# Designing a minibinder for transcription elongation factor GreAB

A phenylalanine lies on a strand of the target, just past a small loop of serines and glycines. It marks the site studied here on transcription elongation factor GreAB from Alteromonadales, where a 92-residue minibinder presents its second and third helices. Nothing was measured: every structure and outcome below comes from computational prediction.

Target sequence: MKKQPEIIISTADLAELEFQIARIKQPDESIKALEDELARATIVSVKSIPSNVVTIDSQVTFKVSGSGRTFTKTLCLPSCMDKYDDSISIFAPIGSAIIGLSKGQSIEWKIQGVQQSVEIVNVNKNPLR

Starting binder: SNPIAEFLSKLNKEQREEAIVNLLDGLKAISIPLSNRIEKYKYKIQVIEEKKEPSKKEKAEKAELIAKIAAVQVELAPVYKDIKFLLDEQAQ

The two are predicted to dock like this:
């Protein structure tokens, strides 16, 4: 059995992620893992995406392994990082790990030889328009 | 020796467990923004690299961004080392 949860991705987010990944000349370990997750993802229409699923532009509260505190960041494209005061890139290690996860899910990943995990505590769809 | 290990050795079990959590909270509050900053710089470099004829100013900006990434990576390395040590201590 896989340790990793199945992710849920909208058709719009999938198209955007595929476009952005294609522009990366030297994808690192995190990007390659994201490509694998996208290949196995459950794909739904934009209107069918559950409100508790992490999407591009959603505000995510998460907890990282060993830590007692939570962190709240707005997941965004690299081109849009100035749009939010609390932005985190979908290609930062945490960002690529959490896209498509639902509230209550956890995923494990490795950064520079350090095994870590993240749990999704809450997801708010960003009210900015 | 490792200053964190020396500090922890002076604590009882309950104090040590609480200290490890607090130290990890602080280290992750440092590592998450720094890793995100690297992604900002990488994107700016990508934009310049996609131009057919980058200007002299843009070529200088790219070189500066590469140096900034290297500086952040130097800052991050000990942070990840300390995170690993503390996660290993927590698992014992």
């Amino acid at each position: 059995m896989k340790k990793q949860p199945e992710i849920i991705i909208s058709t719009a987010d999938l198209a955007e992620l595929e476009f952005q990944i294609a522009r990366i000349k030297q994808p690192d370990e995190s990007i390659k893992a994201l490509e694998d997750e996208l290949a196995r993802a459950t794909i739904v229409s934009v209107k069918s995406i559950p409100s508790n699923v992490v999407t591009i532009d959603s505000q995510v509260t998460f907890k990282v392994s060993g830590s007692g505190r939570t962190f709240t960041k707005t997941l965004c494209l690299p081109s849009c990082m100035d749009k939010y005061d609390d932005s985190i890139s979908i290609f930062a290690p945490i960002g690529s790990a959490i896209i498509g996860l639902s509230k209550g899910q956890s995923i494990e990943w490795k950064i520079q030889g350090v095994q870590q995990s993240v749990e999704i505590v809450n997801v708010n769809k960003n009210p900015l328009r | 020796s490792n200053p964190i290990a020396e500090f922890l050795s002076k604590l009882n079990k309950e104090q040590r467990e609480e200290a490890i959590v607090n130290l990890l909270d602080g280290l992750k509050a440092i590592s998450i923004p720094l890793s995100n900053r690297i992604e900002k710089y990488k994107y700016k470099i990508q934009v310049i690299e996609e131009k057919k004829e980058p200007s002299k100013k843009e070529k200088a900006e790219k070189a500066e961004l590469i140096a900034k990434i290297a500086a952040v990576q130097v800052e991050l390395a000990p942070v990840y080392k300390d995170i690993k040590f503390l996660l290993d201590e927590q698992a014992q």

Each trial mutates the incumbent, the best design so far. Mutations are always in the binder, and they carry forward only when the variant ranks better.

## The flanks of the two helices

Problem: Trial 1 makes Lys42Arg in helix 2. What does exchanging one positive side chain for another do?

Solution: The calculation strongly disfavors it. Binder Lys42 only grazes target Asp28, yet with arginine the model cannot place the binder reliably. So slight a contact does not explain so large a loss.

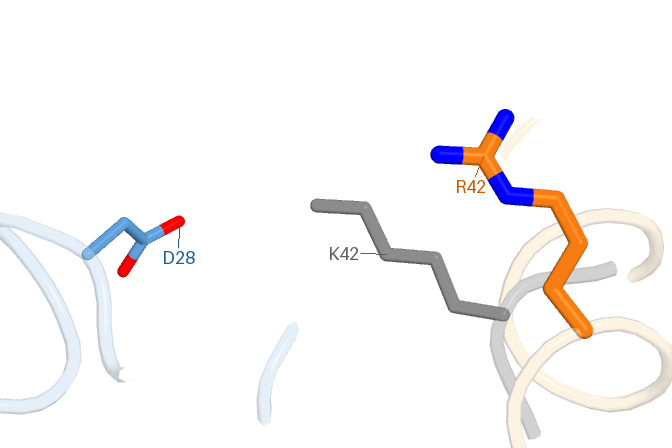
Lys42Arg beside target Asp28, with the old side chain in gray, the new one in orange and the target in blue. Each close-up shows one of several predicted models, with close polar atoms joined by dashes; only those that persist from model to model count as bonds in the text.

Problem: Trial 2 makes Ile83Tyr in helix 3. How does an aromatic ring fare here?

Solution: It ranks far worse. Binder Ile83 brushes target Val114 and Gln116, and the tyrosine variant has no dependable binding mode. The larger ring may not fit between the helix and the target's strand.

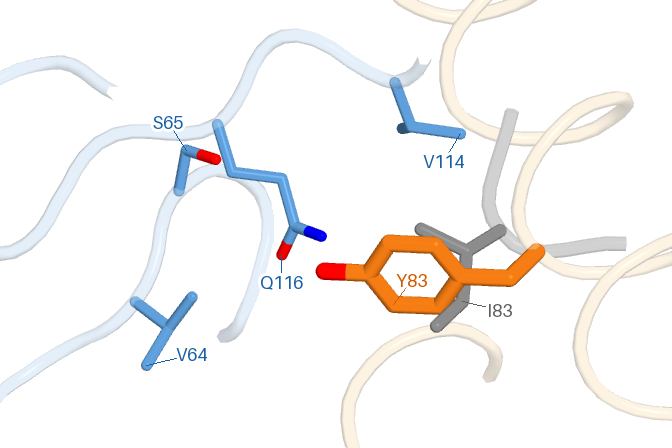
Ile83Tyr laid onto the earlier design's pose, with target Val64, Ser65, Val114 and Gln116.

## Around the serine and glycine loop

Problem: Trial 3 makes Asp25Glu in helix 2. What follows from one extra methylene?

Solution: Predicted affinity is much lower. Binder Asp25 hydrogen bonds to target Ser67 and to the backbone of Gly68 and Arg69, resting against both. With glutamate, the complex is no longer modelled with confidence. Backbone partners have little freedom to move, so the longer side chain probably overshoots them.

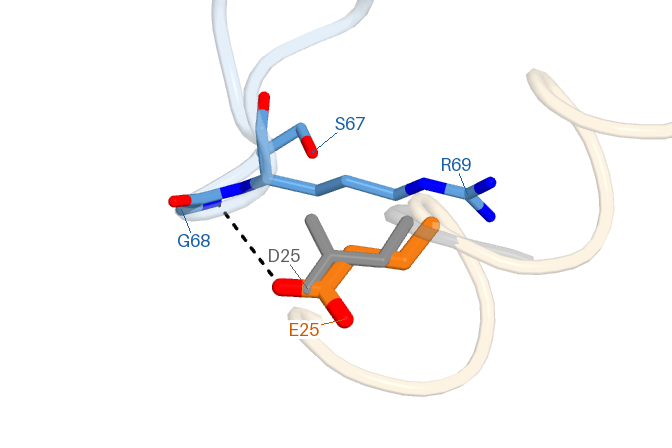
Asp25Glu at the loop of target Ser67, Gly68 and Arg69.

Problem: Trial 4 makes Gln90Tyr near the end of helix 3. How does the variant rank?

Solution: It ranks worse. Binder Gln90 lies against target Gly66 and hydrogen bonds to its backbone, while tyrosine finds no lasting contact. A rigid ring seems less able to settle against this loop.

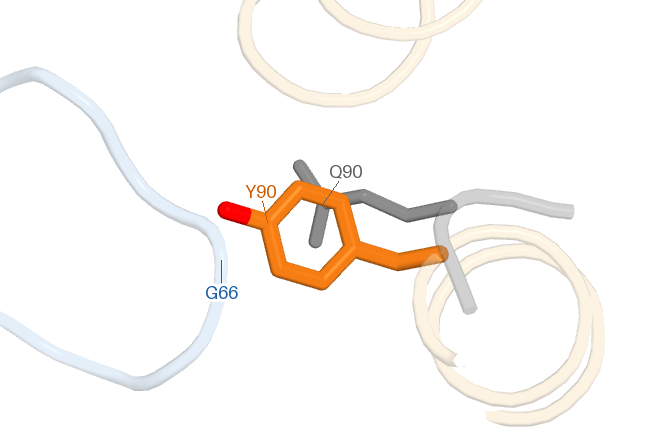
Gln90Tyr with target Gly66.

Problem: Trial 5 makes Gln90Met. What about a flexible, nonpolar replacement?

Solution: The ranking is essentially unchanged, so glutamine stays. Methionine loses the hydrogen bond but still touches target Gly66, and elsewhere binder Lys42 gains a salt bridge to target Asp28. Alongside the tyrosine result, this suggests that touching the loop matters more than bonding to it.

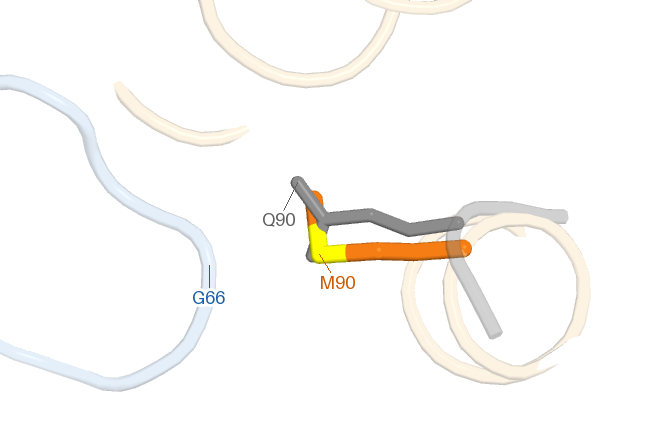
Gln90Met with target Gly66.

## Along helix 2

Problem: Trial 6 makes Glu18Lys, early in helix 2. What does reversing this charge do?

Solution: The calculation favors it, and this variant becomes the incumbent. Neither residue makes a persistent contact with the target, so direct interactions do not explain the gain. An effect on the binder's own helix or overall charge is possible.

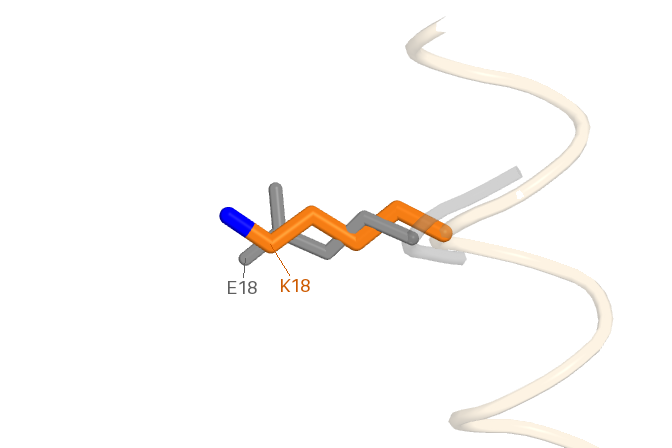
Glu18Lys, with no target residue near enough to be drawn.

Problem: Trial 7 makes Glu39Phe, midway along helix 2. How does trading a charge for a ring turn out?

Solution: Predicted affinity is lower. Binder Glu39 sits against target Ser89, Phe91 and Ala92, close to the like charge of target Asp28. Phenylalanine removes that repulsion and reaches target Pro93, but leaves Ser89. Binder Lys28 gains a backbone hydrogen bond to target Ser65, while binder Ile32 loses target Phe62 and binder Ser35 loses Pro93. The ring may gain its contacts at its neighbors' expense.

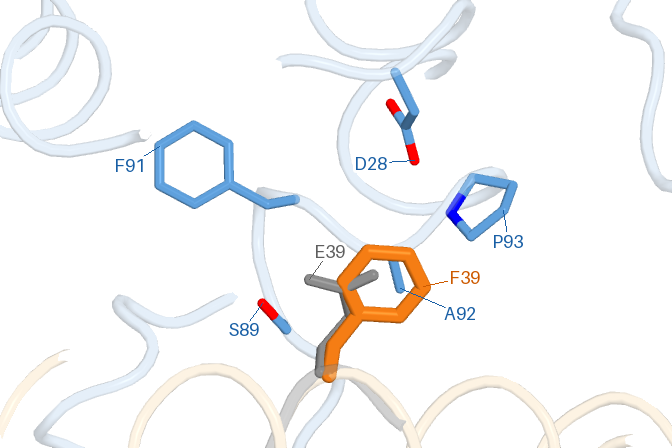
Glu39Phe among target Asp28, Ser89, Phe91, Ala92 and Pro93.

## The loop and its neighboring strands

Problem: Trial 8 makes Asp25Glu+Leu87Phe, one mutation in each helix. How does the pair do?

Solution: It is heavily disfavored by the calculation, and no reliable complex emerges. In the incumbent, binder Asp25 bonds to the loop, and binder Leu87 lightly touches target Ser65, Gly66 and Val114 through Gln116. Asp25Glu did comparable damage alone, so Leu87Phe cannot be judged from this pair.

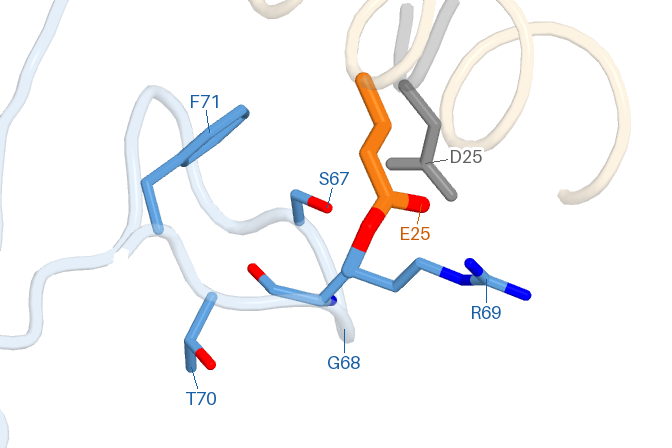
Asp25Glu with target Ser67, Gly68, Arg69, Thr70 and Phe71.

## The later turns of helix 2

Problem: Trial 9 makes Glu39Asp. What happens when this acid is shortened?

Solution: The design ranks far worse, and its placement becomes uncertain. Glutamate's contacts with target Ser89, Phe91 and Ala92 can no longer be counted on. Aspartate may hold its charge against that surface with less freedom to turn away from target Asp28, and it is also a poorer helix former.

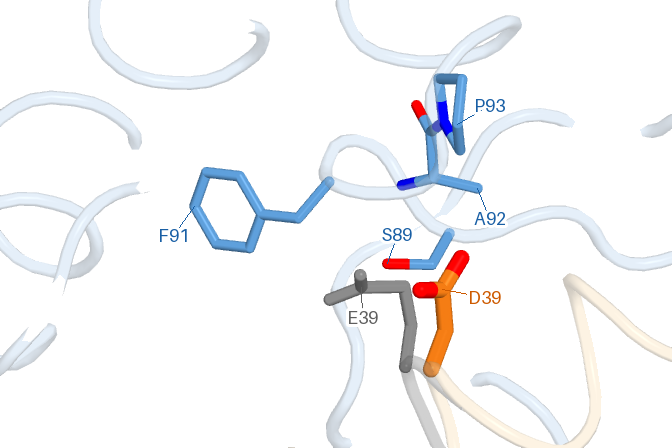
Glu39Asp laid onto the earlier design's pose, with target Ser89, Phe91, Ala92 and Pro93.

Problem: Trial 10 makes Tyr43His, one turn farther on. What does a smaller ring do?

Solution: The calculation disfavors it. Both rings lie on target Pro78 and Ser79. Elsewhere, binder Asp25 gains packing against target Ser67, and binder Gln90 loses its packing on target Gly66. Tyrosine's broader face plausibly covers the proline better, though the contacts leave the cause open.

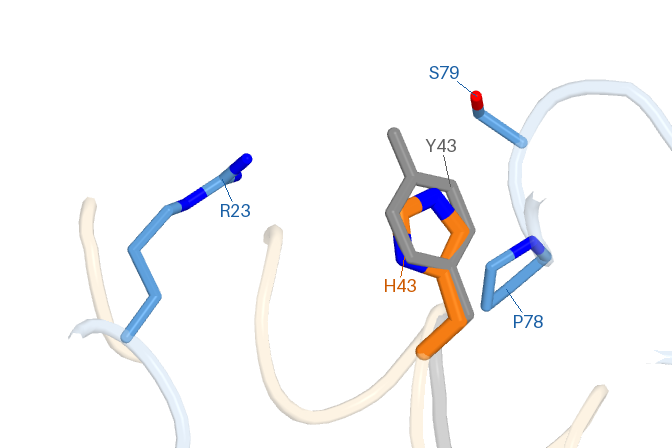
Tyr43His with target Arg23, Pro78 and Ser79.

## Helix 3 and the strand beside it

Problem: Trial 11 makes Lys84Tyr. How does a ring compare with a long, charged chain?

Solution: Predicted affinity is far lower. Binder Lys84 rests on target Val114, whereas the tyrosine variant yields no trustworthy arrangement. Lysine can lay its hydrocarbon stem on valine and leave its charge in water, a posture that a stiff ring probably cannot copy.

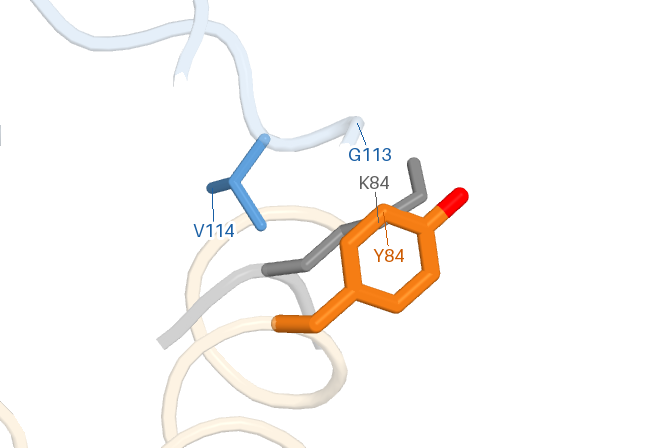
Lys84Tyr laid onto the earlier design's pose, with target Gly113 and Val114.

## The central face

Problem: Trial 12 makes Lys28Arg+Ile32Val on adjacent turns of helix 2. What is the net effect?

Solution: The calculation has no real preference, and the incumbent stands. Like lysine, binder Arg28 lies on target Val64 and Phe71 and hydrogen bonds to Gln116, and it adds bonds to Ser67 and the Ser65 backbone. Binder Val32 keeps target Phe71 but loses isoleucine's contacts with Phe62 and Ile94. Packing on the target loop also shifts, gained by binder Asp25 and lost by binder Gln90. Gains and losses may cancel, but neither mutation is tested alone.

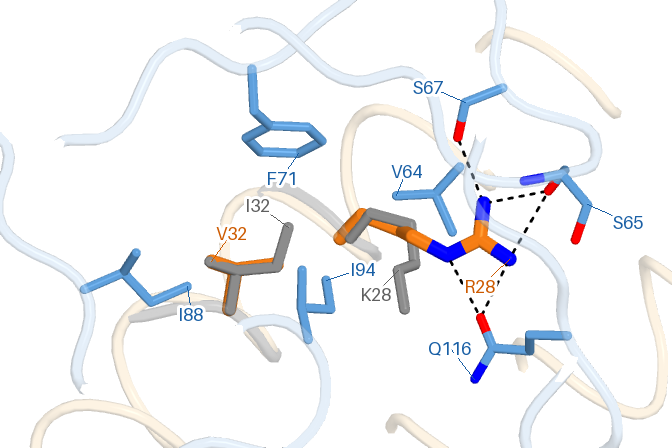
Lys28Arg+Ile32Val with target Val64, Ser65, Ser67, Phe71, Ile94 and Gln116.

Problem: Trial 13 makes Leu24Ile+Asn36Ile. How does helix 2 respond to these branched side chains?

Solution: The variant ranks much worse and has no well-defined position on the target. Binder Leu24 touches target Gly66, while binder Asn36 rests on target Ile88 and hydrogen bonds to the backbone of Ser87 and Ser89. Isoleucine's side chain cannot make those bonds, a likely cost, although either mutation could be responsible.

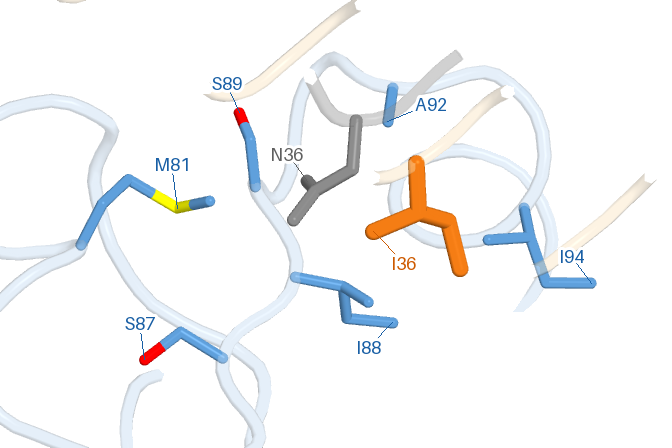
Asn36Ile with target Met81, Ser87, Ile88, Ser89, Ala92 and Ile94.

## Around target Pro93 and Gln112

Problem: Trial 14 makes Glu39Tyr+Tyr80Leu, adding a ring to helix 2 and removing one from helix 3. Where does that leave the design?

Solution: Predicted affinity is about level, and neither mutation is kept. Binder Tyr39 swaps repulsion for a hydrogen bond to target Asp28 and lies on Phe91, Ala92 and Pro93. As with phenylalanine, binder Ile32 loses target Phe62, binder Ser35 loses Pro93, and binder Lys28 bonds to the target Ser65 backbone. Binder Leu80 keeps target Gln112 but gives up Ile111, and binder Leu87 gains target Gln116. The two mutations' effects cannot be separated.

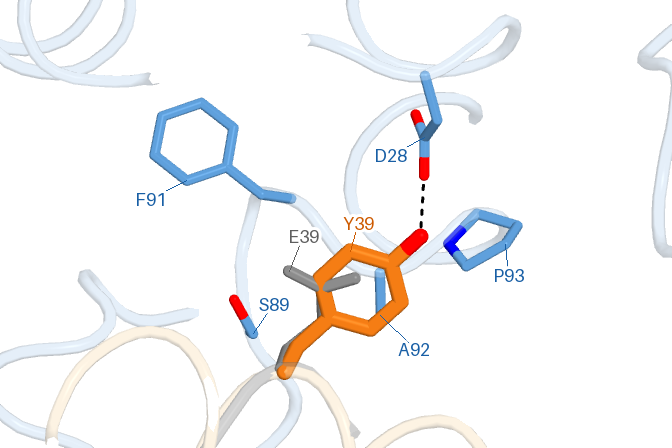
Glu39Tyr among target Asp28, Ser89, Phe91, Ala92 and Pro93.

Problem: Trial 15 makes Tyr80Val. What does a small, branched residue do here?

Solution: It ranks better and joins Glu18Lys in the incumbent. Binder Val80 retains target Gln112 and loses Ile111. Binder Ser35 now hydrogen bonds to Gln112, binder Leu76 rests against it, and binder Leu87 reaches target Gln116, although binder Ile32 and Ser35 lose target Ile94 and Pro93, respectively. Removing the ring seems to let neighbors close around Gln112.

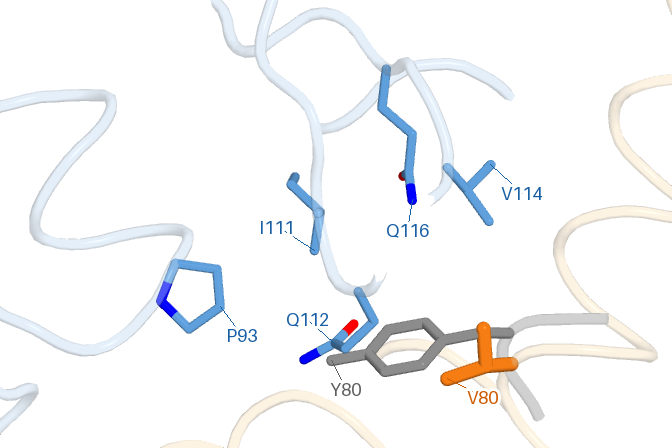
Tyr80Val with target Pro93, Ile111, Gln112, Val114 and Gln116.

## The helix 2 contact surface

Problem: Trial 16 makes Lys28Phe+Glu39Ser. What comes of removing both charges?

Solution: Predicted affinity is higher, and both mutations are kept. Binder Phe28 gives up lysine's hydrogen bond to target Gln116 but packs against Val64, Ser67, Phe71 and Gln116, a partly nonpolar patch suited to a ring. Binder Ser39 loses target Phe91, keeps Ala92 and hydrogen bonds to Ser89, with no charge to oppose target Asp28. Binder Ser35 regains target Pro93, while binder Leu87 loses Gln116. The credit belongs to the pair.

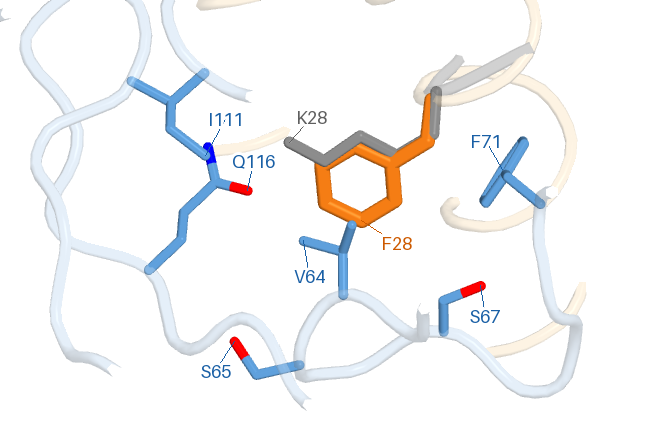
Lys28Phe with target Val64, Ser65, Ser67, Phe71, Ile111 and Gln116.

## What the target wants

The best design carries Glu18Lys+Lys28Phe+Glu39Ser+Tyr80Val. It ranks far better than the start, and its interface is predicted with confidence.

Final binder: SNPIAEFLSKLNKEQREKAIVNLLDGLFAISIPLSNRISKYKYKIQVIEEKKEPSKKEKAEKAELIAKIAAVQVELAPVVKDIKFLLDEQAQ

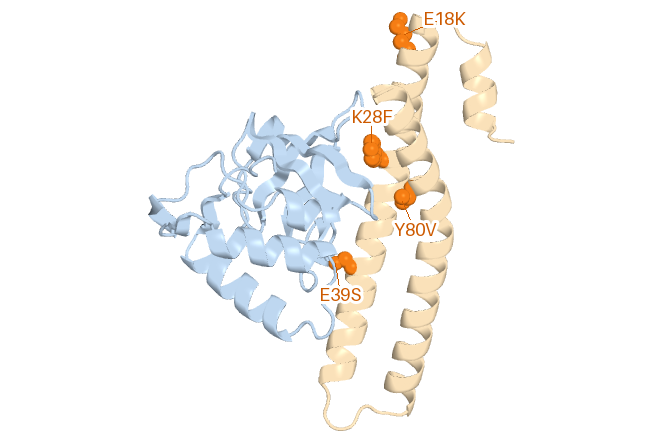
The whole final complex, with the target in pale blue, the binder in pale orange and the side chains that differ from the start as orange spheres.

The predictions favor a binder whose helix 2 carries most of the interface, with short polar side chains meeting the target's backbone: Asp25 at the Ser67 to Arg69 loop, and Asn36 at Ser87 and Ser89. Between them, binder Phe28 and Ile32 cover the nonpolar patch around target Phe71. Farther along, the calculation prefers a small, neutral Ser39 (tested only with Phe28) and the broad ring of Tyr43 over target Pro78. Binder Lys40 and Glu50, never varied, form modelled salt bridges with target Asp82 and Arg23.

On helix 3, the predictions favor a compact Val80 beside target Gln112, a flexible Lys84 over target Val114, and glutamine or methionine against target Gly66. Away from the contact surface, they prefer lysine to glutamate at binder position 18.

They disfavor tyrosine at binder positions 83, 84 and 90, phenylalanine at 39 and histidine at 43. They also warn against assuming that similar residues are interchangeable: Asp25Glu, Glu39Asp and Lys42Arg all preserve charge, and all sharply lower predicted affinity.